# Nanobody design against a KTSC domain-containing protein

The target was a KTSC domain-containing protein from Terriglobia.

Target sequence: MQRLDLHSTSLRTVAYQDQRALLELEFRSGAVYRYFGVPAESYQALLRSESKGGYFNSHIRNRFAYAKIYPAGQTPVRDSNS

Starting nanobody, numbered sequentially along the chain: QVQLVESGGGLVQAGGSLRLSCAASGFISSDSIMWWYRQAPGKEREWVAAIFKSSGITWYADSVKGRFTISRDNAKNTVYLQMNSLKPEDTAVYYCNVWNIYGIGDKDDYWGQGTQVTVSA

The predicted pose of the binder on its target:
């Protein structure tokens, strides 16, 4: 799963798994969320949007089932071999 | 360790129906998504339908919306796929999958052996 850095004041990275319709968002707070059942076109629209945070708030937030993987203020351990 | 066994596949004429079952052995966390995938010859495996074990929320690939229905019976550790209005392009091996929503990589990612569905014109 390829993770992309985002140019955004609130979102840090995004990853999308087409095989699971799974959108994973890392926020600059350190929080990480998984959104389920997200169509590929919604992911592509997020990537094309001028305001990534705006698109998230309007089209993804509260529109899909989700899980919080990491809370704010907690950064996943990096694997130097990745 | 979870083992998944699919059944209910077969040969059917276009416009017909089939119901697939996937029986799970072992513990499945309530934080799991249960899936149906399919793979046609020469094509990549693709997801078809999914259901949250706990809430029962579902979602479907566009190609099957309105024709297929996923359901589950948590007491029997079983997930179902009702396939109606079948088309020749639905011909594939259908796989059951159970995946933990907090999983990293392939841990907590279980697959069945598959069941063949063949839809004749």
């Amino acid at each position: 799963m390829q993770r992309l850095d985002l140019h955004s004041t609130s979102l840090r990275t995004v990853a999308y798994q087409d095989q699971r319709a799974l959108l994973e968002l890392e926020f600059r707070s350190g929080a990480v969320y998984r959104y389920f059942g997200v169509p590929a076109e919604s992911y592509q629209a997020l990537l094309r949007s001028e305001s990534k945070g705006g698109y998230f708030n309007s089209h993804i937030r509260n529109r899909f089932a989700y899980a919080k993987i990491y809370p704010a203020g907690q950064t996943p351990v990096r694997d130097s071999n990745s | 360790q979870v083992q998944l066994v699919e059944s209910g596949g077969g040969l059917v004429q276009a416009g017909g129906s089939l119901r697939l079952s996937c029986a799970a052995s072992g513990f499945i966390s309530s934080d799991s998504i249960m899936w149906w995938y399919r793979q046609a010859p020469g094509k990549e495996r693709e997801w078809v339908a999914a259901i949250f074990k706990s809430s029962g929320i579902t979602w479907y690939a566009d190609s099957v919306k309105g024709r297929f229905t996923i359901s589950r019976d948590n007491a029997k550790n079983t997930v179902y796929l009702q396939m109606n209005s079948l088309k020749p392009e639905d011909t594939a091996v259908y796989y059951c999958n159970v995946w933990n929503i907090y999983g990293i990589g392939d841990k907590d990612d279980y697959w069945g052996q598959g069941t063949q569905v063949t839809v004749s014109a």

All structures and binding effects described here are model predictions, not experimental findings.

## CDR2 aromatics and the CDR3 loop

The first step changed binder Phe52 to Thr and Tyr102 to Phe. In CDR2, Phe52 had rested against target Phe36 and Ala65, while Tyr102 in CDR3 lay on target Ile69. Bearing these swaps, the binder was predicted to bind far less strongly. No reliable pose emerged. Losing the ring at 52 seemed the likelier cause, although the missing tyrosine hydroxyl could have contributed.

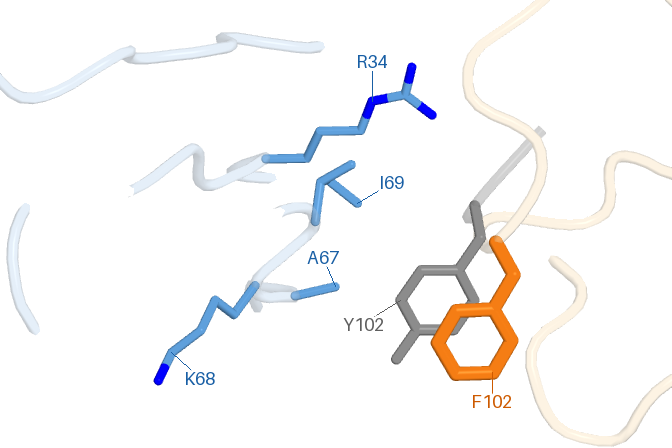
Tyr102 to Phe near target Arg34, Ala67, Lys68 and Ile69, with the old side chain gray, the new one orange and target residues blue. Only one of the repeated predictions is pictured each time, with dashes for its possible hydrogen bonds; the text counts only contacts that most of the models share.

Next came Trp99 to Lys and Gly103 to Arg, both in CDR3. Trp99 had touched target Arg20, Leu22, Arg34 and Phe36, and the Gly103 backbone had hydrogen-bonded to Arg34. On a quick pass, the pair seemed to hurt predicted binding badly. The model could not place the binder with confidence, plausibly because a broad ring had gone and positive charges now faced the target's arginines.

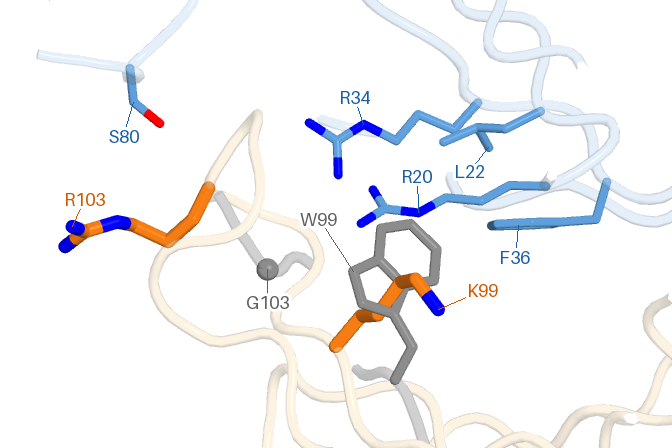
Trp99 to Lys and Gly103 to Arg, with target Arg20, Leu22, Arg34 and Phe36.

Step three combined Gly103 to Ser with Asp108 to Asn. The glycine had bonded to target Arg34, whereas Asp108 had no steady partner. Predicted binding afterward was about unchanged. Ser103 kept the backbone hydrogen bond and Asn108 stayed clear of the target, suggesting that the bond did not require glycine. The parent sequence was retained.

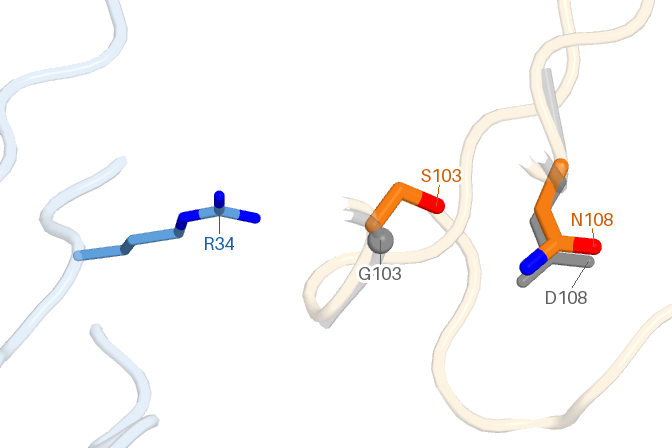
Gly103 to Ser and Asp108 to Asn, with target Arg34.

Step four paired Trp59 to Phe with Gly103 to Asn. Trp59, in CDR2, had covered target Phe36 and Gly37, and Gly103 had made its backbone bond to Arg34. With these substitutions, the binder was predicted to bind more strongly, and it became the parent sequence. Both new residues kept the old contacts, while binder Trp99 lost touch with Arg34. The contacts did not explain the gain, and neither swap could be credited alone.

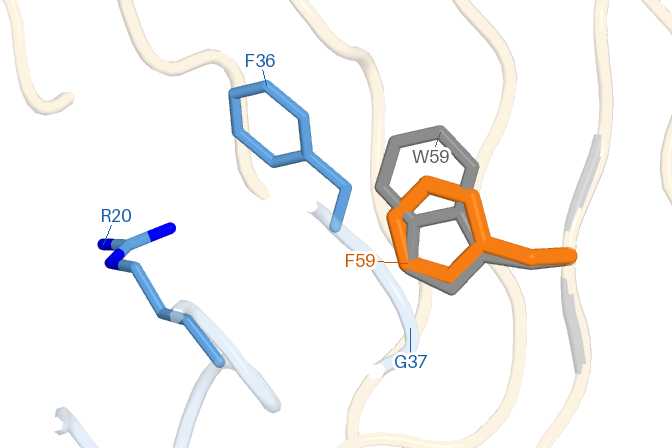
Trp59 to Phe, with target Arg20, Phe36 and Gly37.

## CDR3 beside the target's arginines

The following step returned Asn103 to Gly and changed Asp109 to Lys. Asn103 had bonded through its backbone to target Arg34, and Asp109, also in CDR3, had formed a salt bridge with target Arg20. At first look, this seemed to hurt modelled binding. Gly103 kept its bond, but Lys109 found no steady partner. The pose shifted, breaking a hydrogen bond from binder Asn97 to Arg20 and separating Trp99 from target Leu22. Charge reversal probably contributed, though the reversion may also have given back some of the earlier gain.

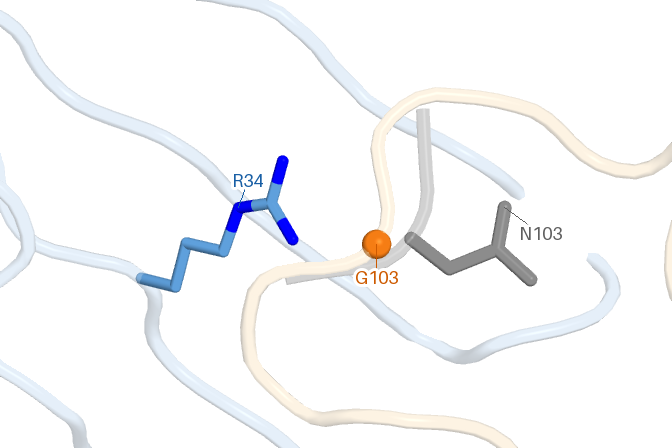
Asn103 to Gly, with target Arg34.

## The surface around target Phe36

Step six made Phe59 to Ala and Ile101 to Val. Phe59 had lain over target Phe36 and Gly37, while Ile101 in CDR3 had touched Phe36 and made a backbone hydrogen bond to Arg34. Binding after these swaps was predicted to be greatly reduced. No dependable complex formed in the model. Both side chains had shrunk, which probably left the hydrophobic Phe36 poorly covered.

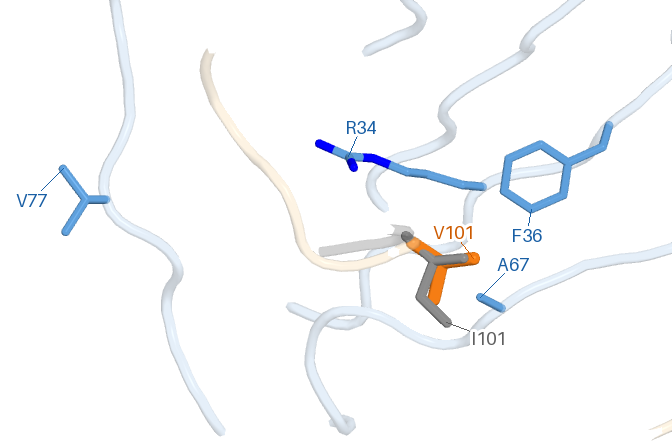
Ile101 to Val, with target Arg34, Phe36, Ala67 and Val77.

Phe52 to Ile and Phe59 to Gln followed. Both rings had met target Phe36, with the first also reaching Ala65 and the second Gly37. Carrying these swaps, the binder was expected to bind much less strongly. Its position became uncertain, suggesting that a branched chain and a polar amide could not together replace the flat aromatic faces.

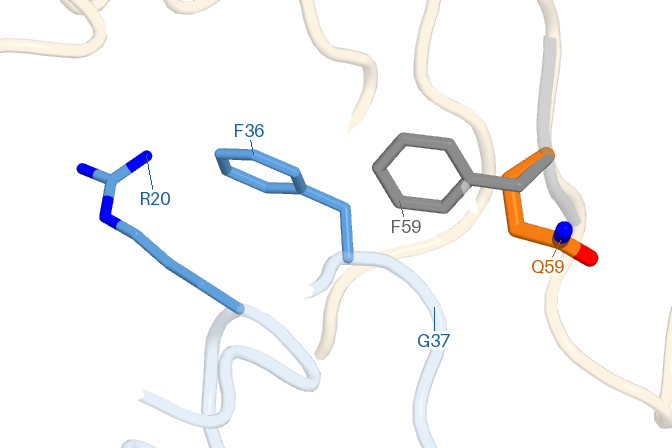
Phe59 to Gln, with target Arg20, Phe36 and Gly37.

Step eight introduced Ser54 to Tyr and Trp99 to Pro. Ser54 in CDR2 had made no lasting contact, whereas Trp99 spanned target Arg20, Leu22 and Phe36. A quick assessment pointed to a large loss in predicted binding. There was no trustworthy pose. Proline removed the indole and may have distorted CDR3, although the added bulk at 54 could not be excluded as a cause.

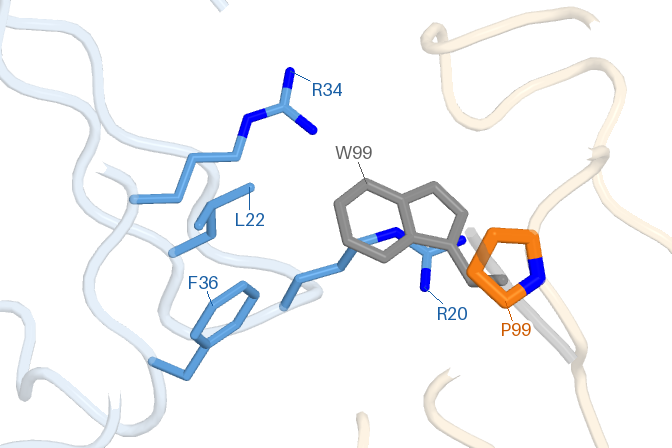
Trp99 to Pro, with target Arg20, Leu22, Arg34 and Phe36.

Step nine changed Trp35 to Gln and Trp99 to Asp. Both tryptophans, the former in CDR1, had leaned on target Arg20, and Trp99 also on Leu22 and Phe36. Modelled binding afterward was sharply reduced. The binder found no settled placement. Indole rings stack well against arginine, and an acid nearby apparently could not make up for losing both.

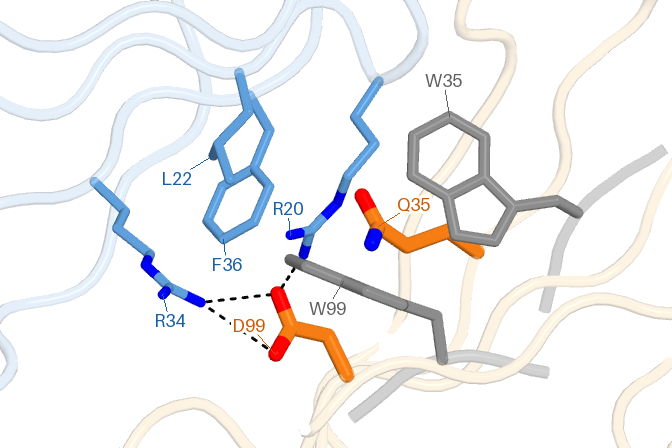
Trp99 to Asp and Trp35 to Gln, with target Arg20, Leu22, Arg34 and Phe36.

Then came Ser30 to His and Phe59 to Met. Ser30 in CDR1 had no regular partner, and Phe59 had covered target Phe36 and Gly37. So modified, the binder was predicted to bind less strongly. His30 made no steady contact, while Met59 kept Phe36 but lost Gly37. A flexible chain probably covered the exposed backbone at that glycine less well than a ring.

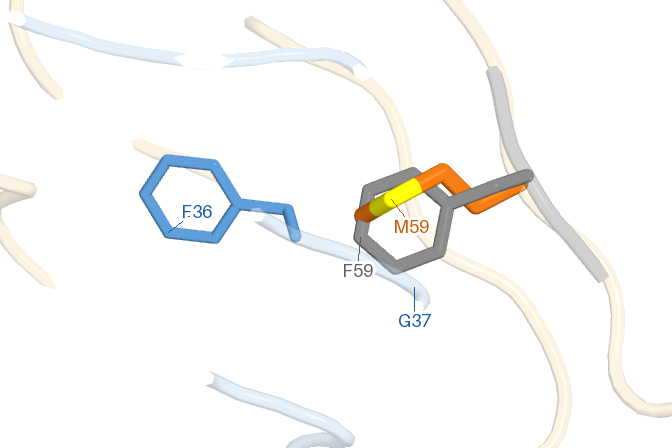
Phe59 to Met, with target Phe36 and Gly37.

## CDR3 from Trp99 to Asp109

Step eleven made Trp99 to Leu and Tyr102 to Leu. The tryptophan had contacted target Arg20, Leu22 and Phe36, and the tyrosine target Ile69. On a quick pass, these swaps seemed very damaging to computed binding. No convincing pose was found, which suggested that hydrophobicity alone was insufficient and that ring size or shape mattered at one or both sites.

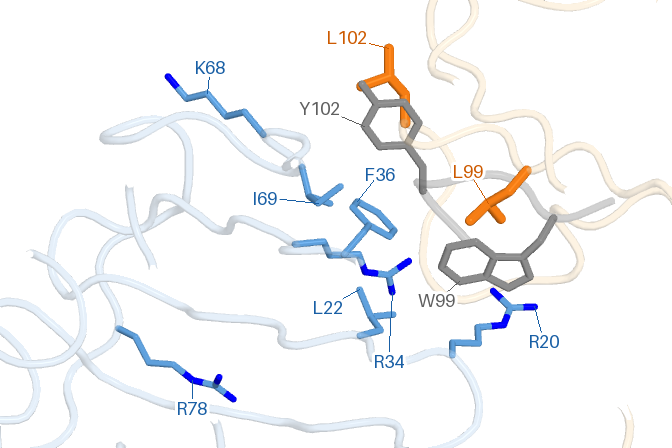
Trp99 to Leu and Tyr102 to Leu, with target Arg20, Leu22, Arg34, Phe36 and Ile69.

Ile57 to Val was next, together with Asp109 to Val. Ile57 in CDR2 had grazed target Ala65, and Asp109 had paired with target Arg20. Predicted binding after the swaps was much reduced. Val57 still grazed Ala65, but Val109 only brushed Arg20. As the pose moved, binder Trp47 reached target Gly37, and binder Ile104 settled against Arg20 and Arg34. Binder Trp35 and Asn97 lost Arg20, and framework Tyr37 lost its hydrogen bond to the target Gln19 backbone. Removing the salt bridge probably loosened this whole side of the interface.

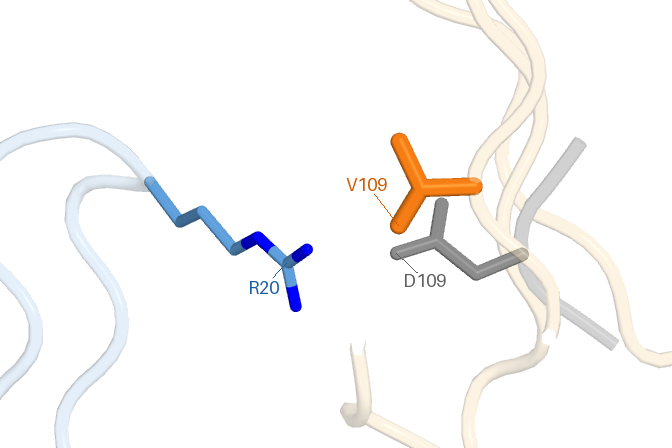
Asp109 to Val, with target Arg20.

Step thirteen combined Lys53 to Pro with Asp109 to Glu. Lys53 in CDR2 had no stable contact, while Asp109 held the salt bridge to target Arg20. Bearing this pair, the binder was predicted to bind less strongly. Glu109 kept the bridge and Pro53 had no steady partner, yet the pose shifted. Binder Tyr102 took over the backbone bond to target Arg34 from Asn103, and Ile104 met both arginines. The links from binder Asn97 to Arg20 and from Trp99 to Leu22 disappeared. The longer acid may have displaced CDR3, or proline may have reshaped CDR2.

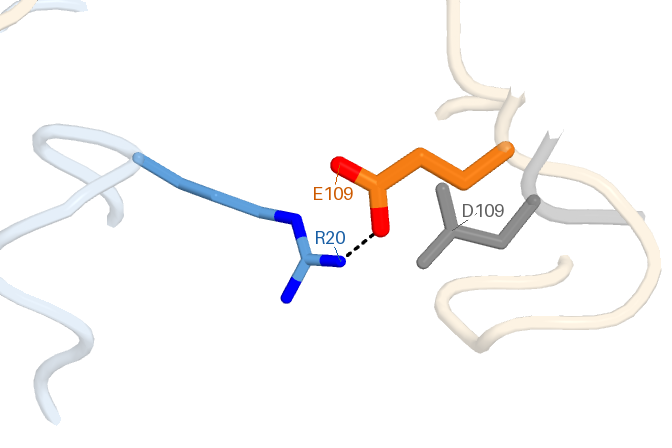
Asp109 to Glu, with target Arg20.

## CDR2 and the tip of CDR3

Step fourteen made Phe59 to Leu and Asn103 to Asp. Phe59 had rested on target Phe36 and Gly37, and the Asn103 backbone had bonded to target Arg34. At first look, the pair seemed to hurt predicted binding severely. Asp103 kept the bond, but Leu59, like methionine before it, retained only Phe36. The pose shifted and binder Asn97 lost Arg20. This again suggested a preference for a ring at 59, though the new charge may have shared responsibility.

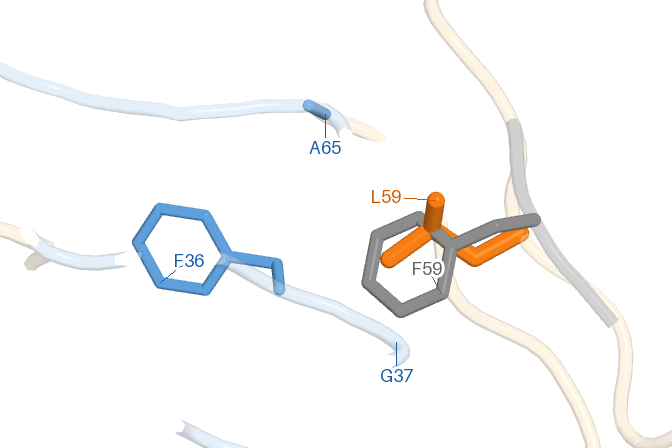
Phe59 to Leu, with target Phe36, Gly37 and Ala65.

Ser54 to Thr and Ile104 to Leu came next. Ser54 had made no steady contact, and Ile104 in CDR3 had just skimmed target Arg34. Predicted binding afterward was improved, and this variant became the parent sequence. Thr54 still had no regular partner, while Leu104 lightly touched target Arg34, Ile69 and Tyr70. Leucine's different branching may have extended its reach, but these contacts were faint and the swaps were not tested separately.

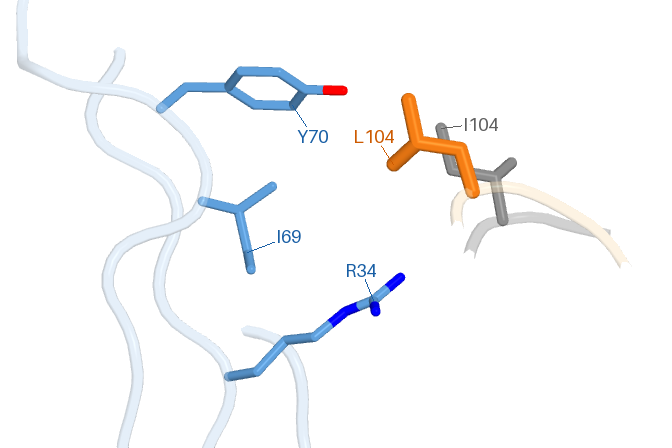
Ile104 to Leu, with target Arg34, Ile69 and Tyr70.

Step sixteen restored Phe59 to Trp and changed Tyr102 to Thr. Phe59 had covered target Phe36 and Gly37, and Tyr102 had lain on target Ile69. With these swaps, the binder was expected to bind less strongly. Trp59 met Phe36 and Ala65, while Thr102 left Ile69 and merely brushed target Arg34 and Thr75. In the shifted pose, binder Trp35 and Trp99 gained Phe36 and Trp47 gained Gly37, but Phe52 lost Ala65. Threonine was probably too short to reach Ile69, and the larger ring at 59 may have crowded Phe52.

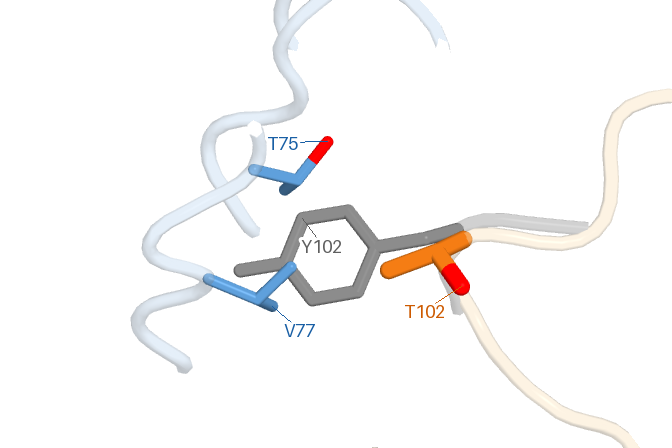
Tyr102 to Thr, with target Thr75 and Val77.

## What the target wants from a binder

The best design came from step fifteen and carried Ser54 to Thr, Trp59 to Phe, Gly103 to Asn and Ile104 to Leu. It was predicted to bind far better than the starting nanobody, with moderate confidence in the modelled interface.

Final sequence: QVQLVESGGGLVQAGGSLRLSCAASGFISSDSIMWWYRQAPGKEREWVAAIFKTSGITFYADSVKGRFTISRDNAKNTVYLQMNSLKPEDTAVYYCNVWNIYNLGDKDDYWGQGTQVTVSA

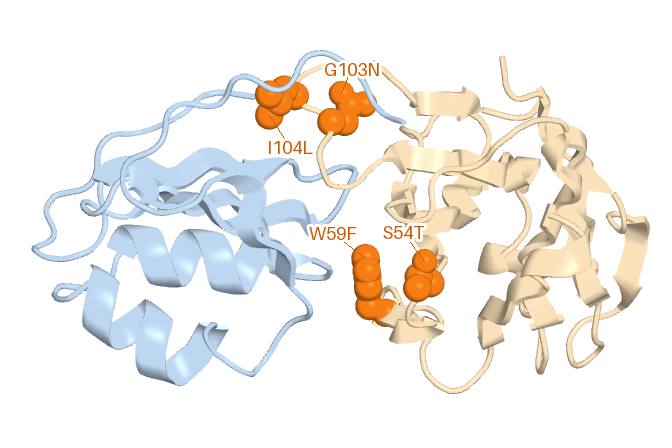
The final complex, with the target pale blue, the binder pale orange and the side chains that differ from the start as orange spheres.

The predictions favored hydrophobic cover for target Phe36, supplied by binder Ile33, Phe52, Phe59 and Ile101, with the ring at 59 also reaching Gly37. At target Arg20, they favored binder Trp35 and Trp99 alongside a hydrogen bond from Asn97 and a salt bridge from the short acid Asp109.

Target Arg34 took backbone hydrogen bonds from binder positions 101 and 103, and Gly, Ser and Asn were all accommodated at 103. Binder Tyr102 covered target Ile69, with Leu104 nearby. Framework Tyr37 and Trp47, which met target Gln19 and Ala21, were never varied.

Because every step paired its swaps, individual preferences remained inferences. On that basis, the predictions argued against non-aromatic residues at binder positions 52, 59, 99 and 102, against charge at 103, and against replacing Trp35 or Asp109. They favored conservative swaps that preserved the rings and the salt bridge.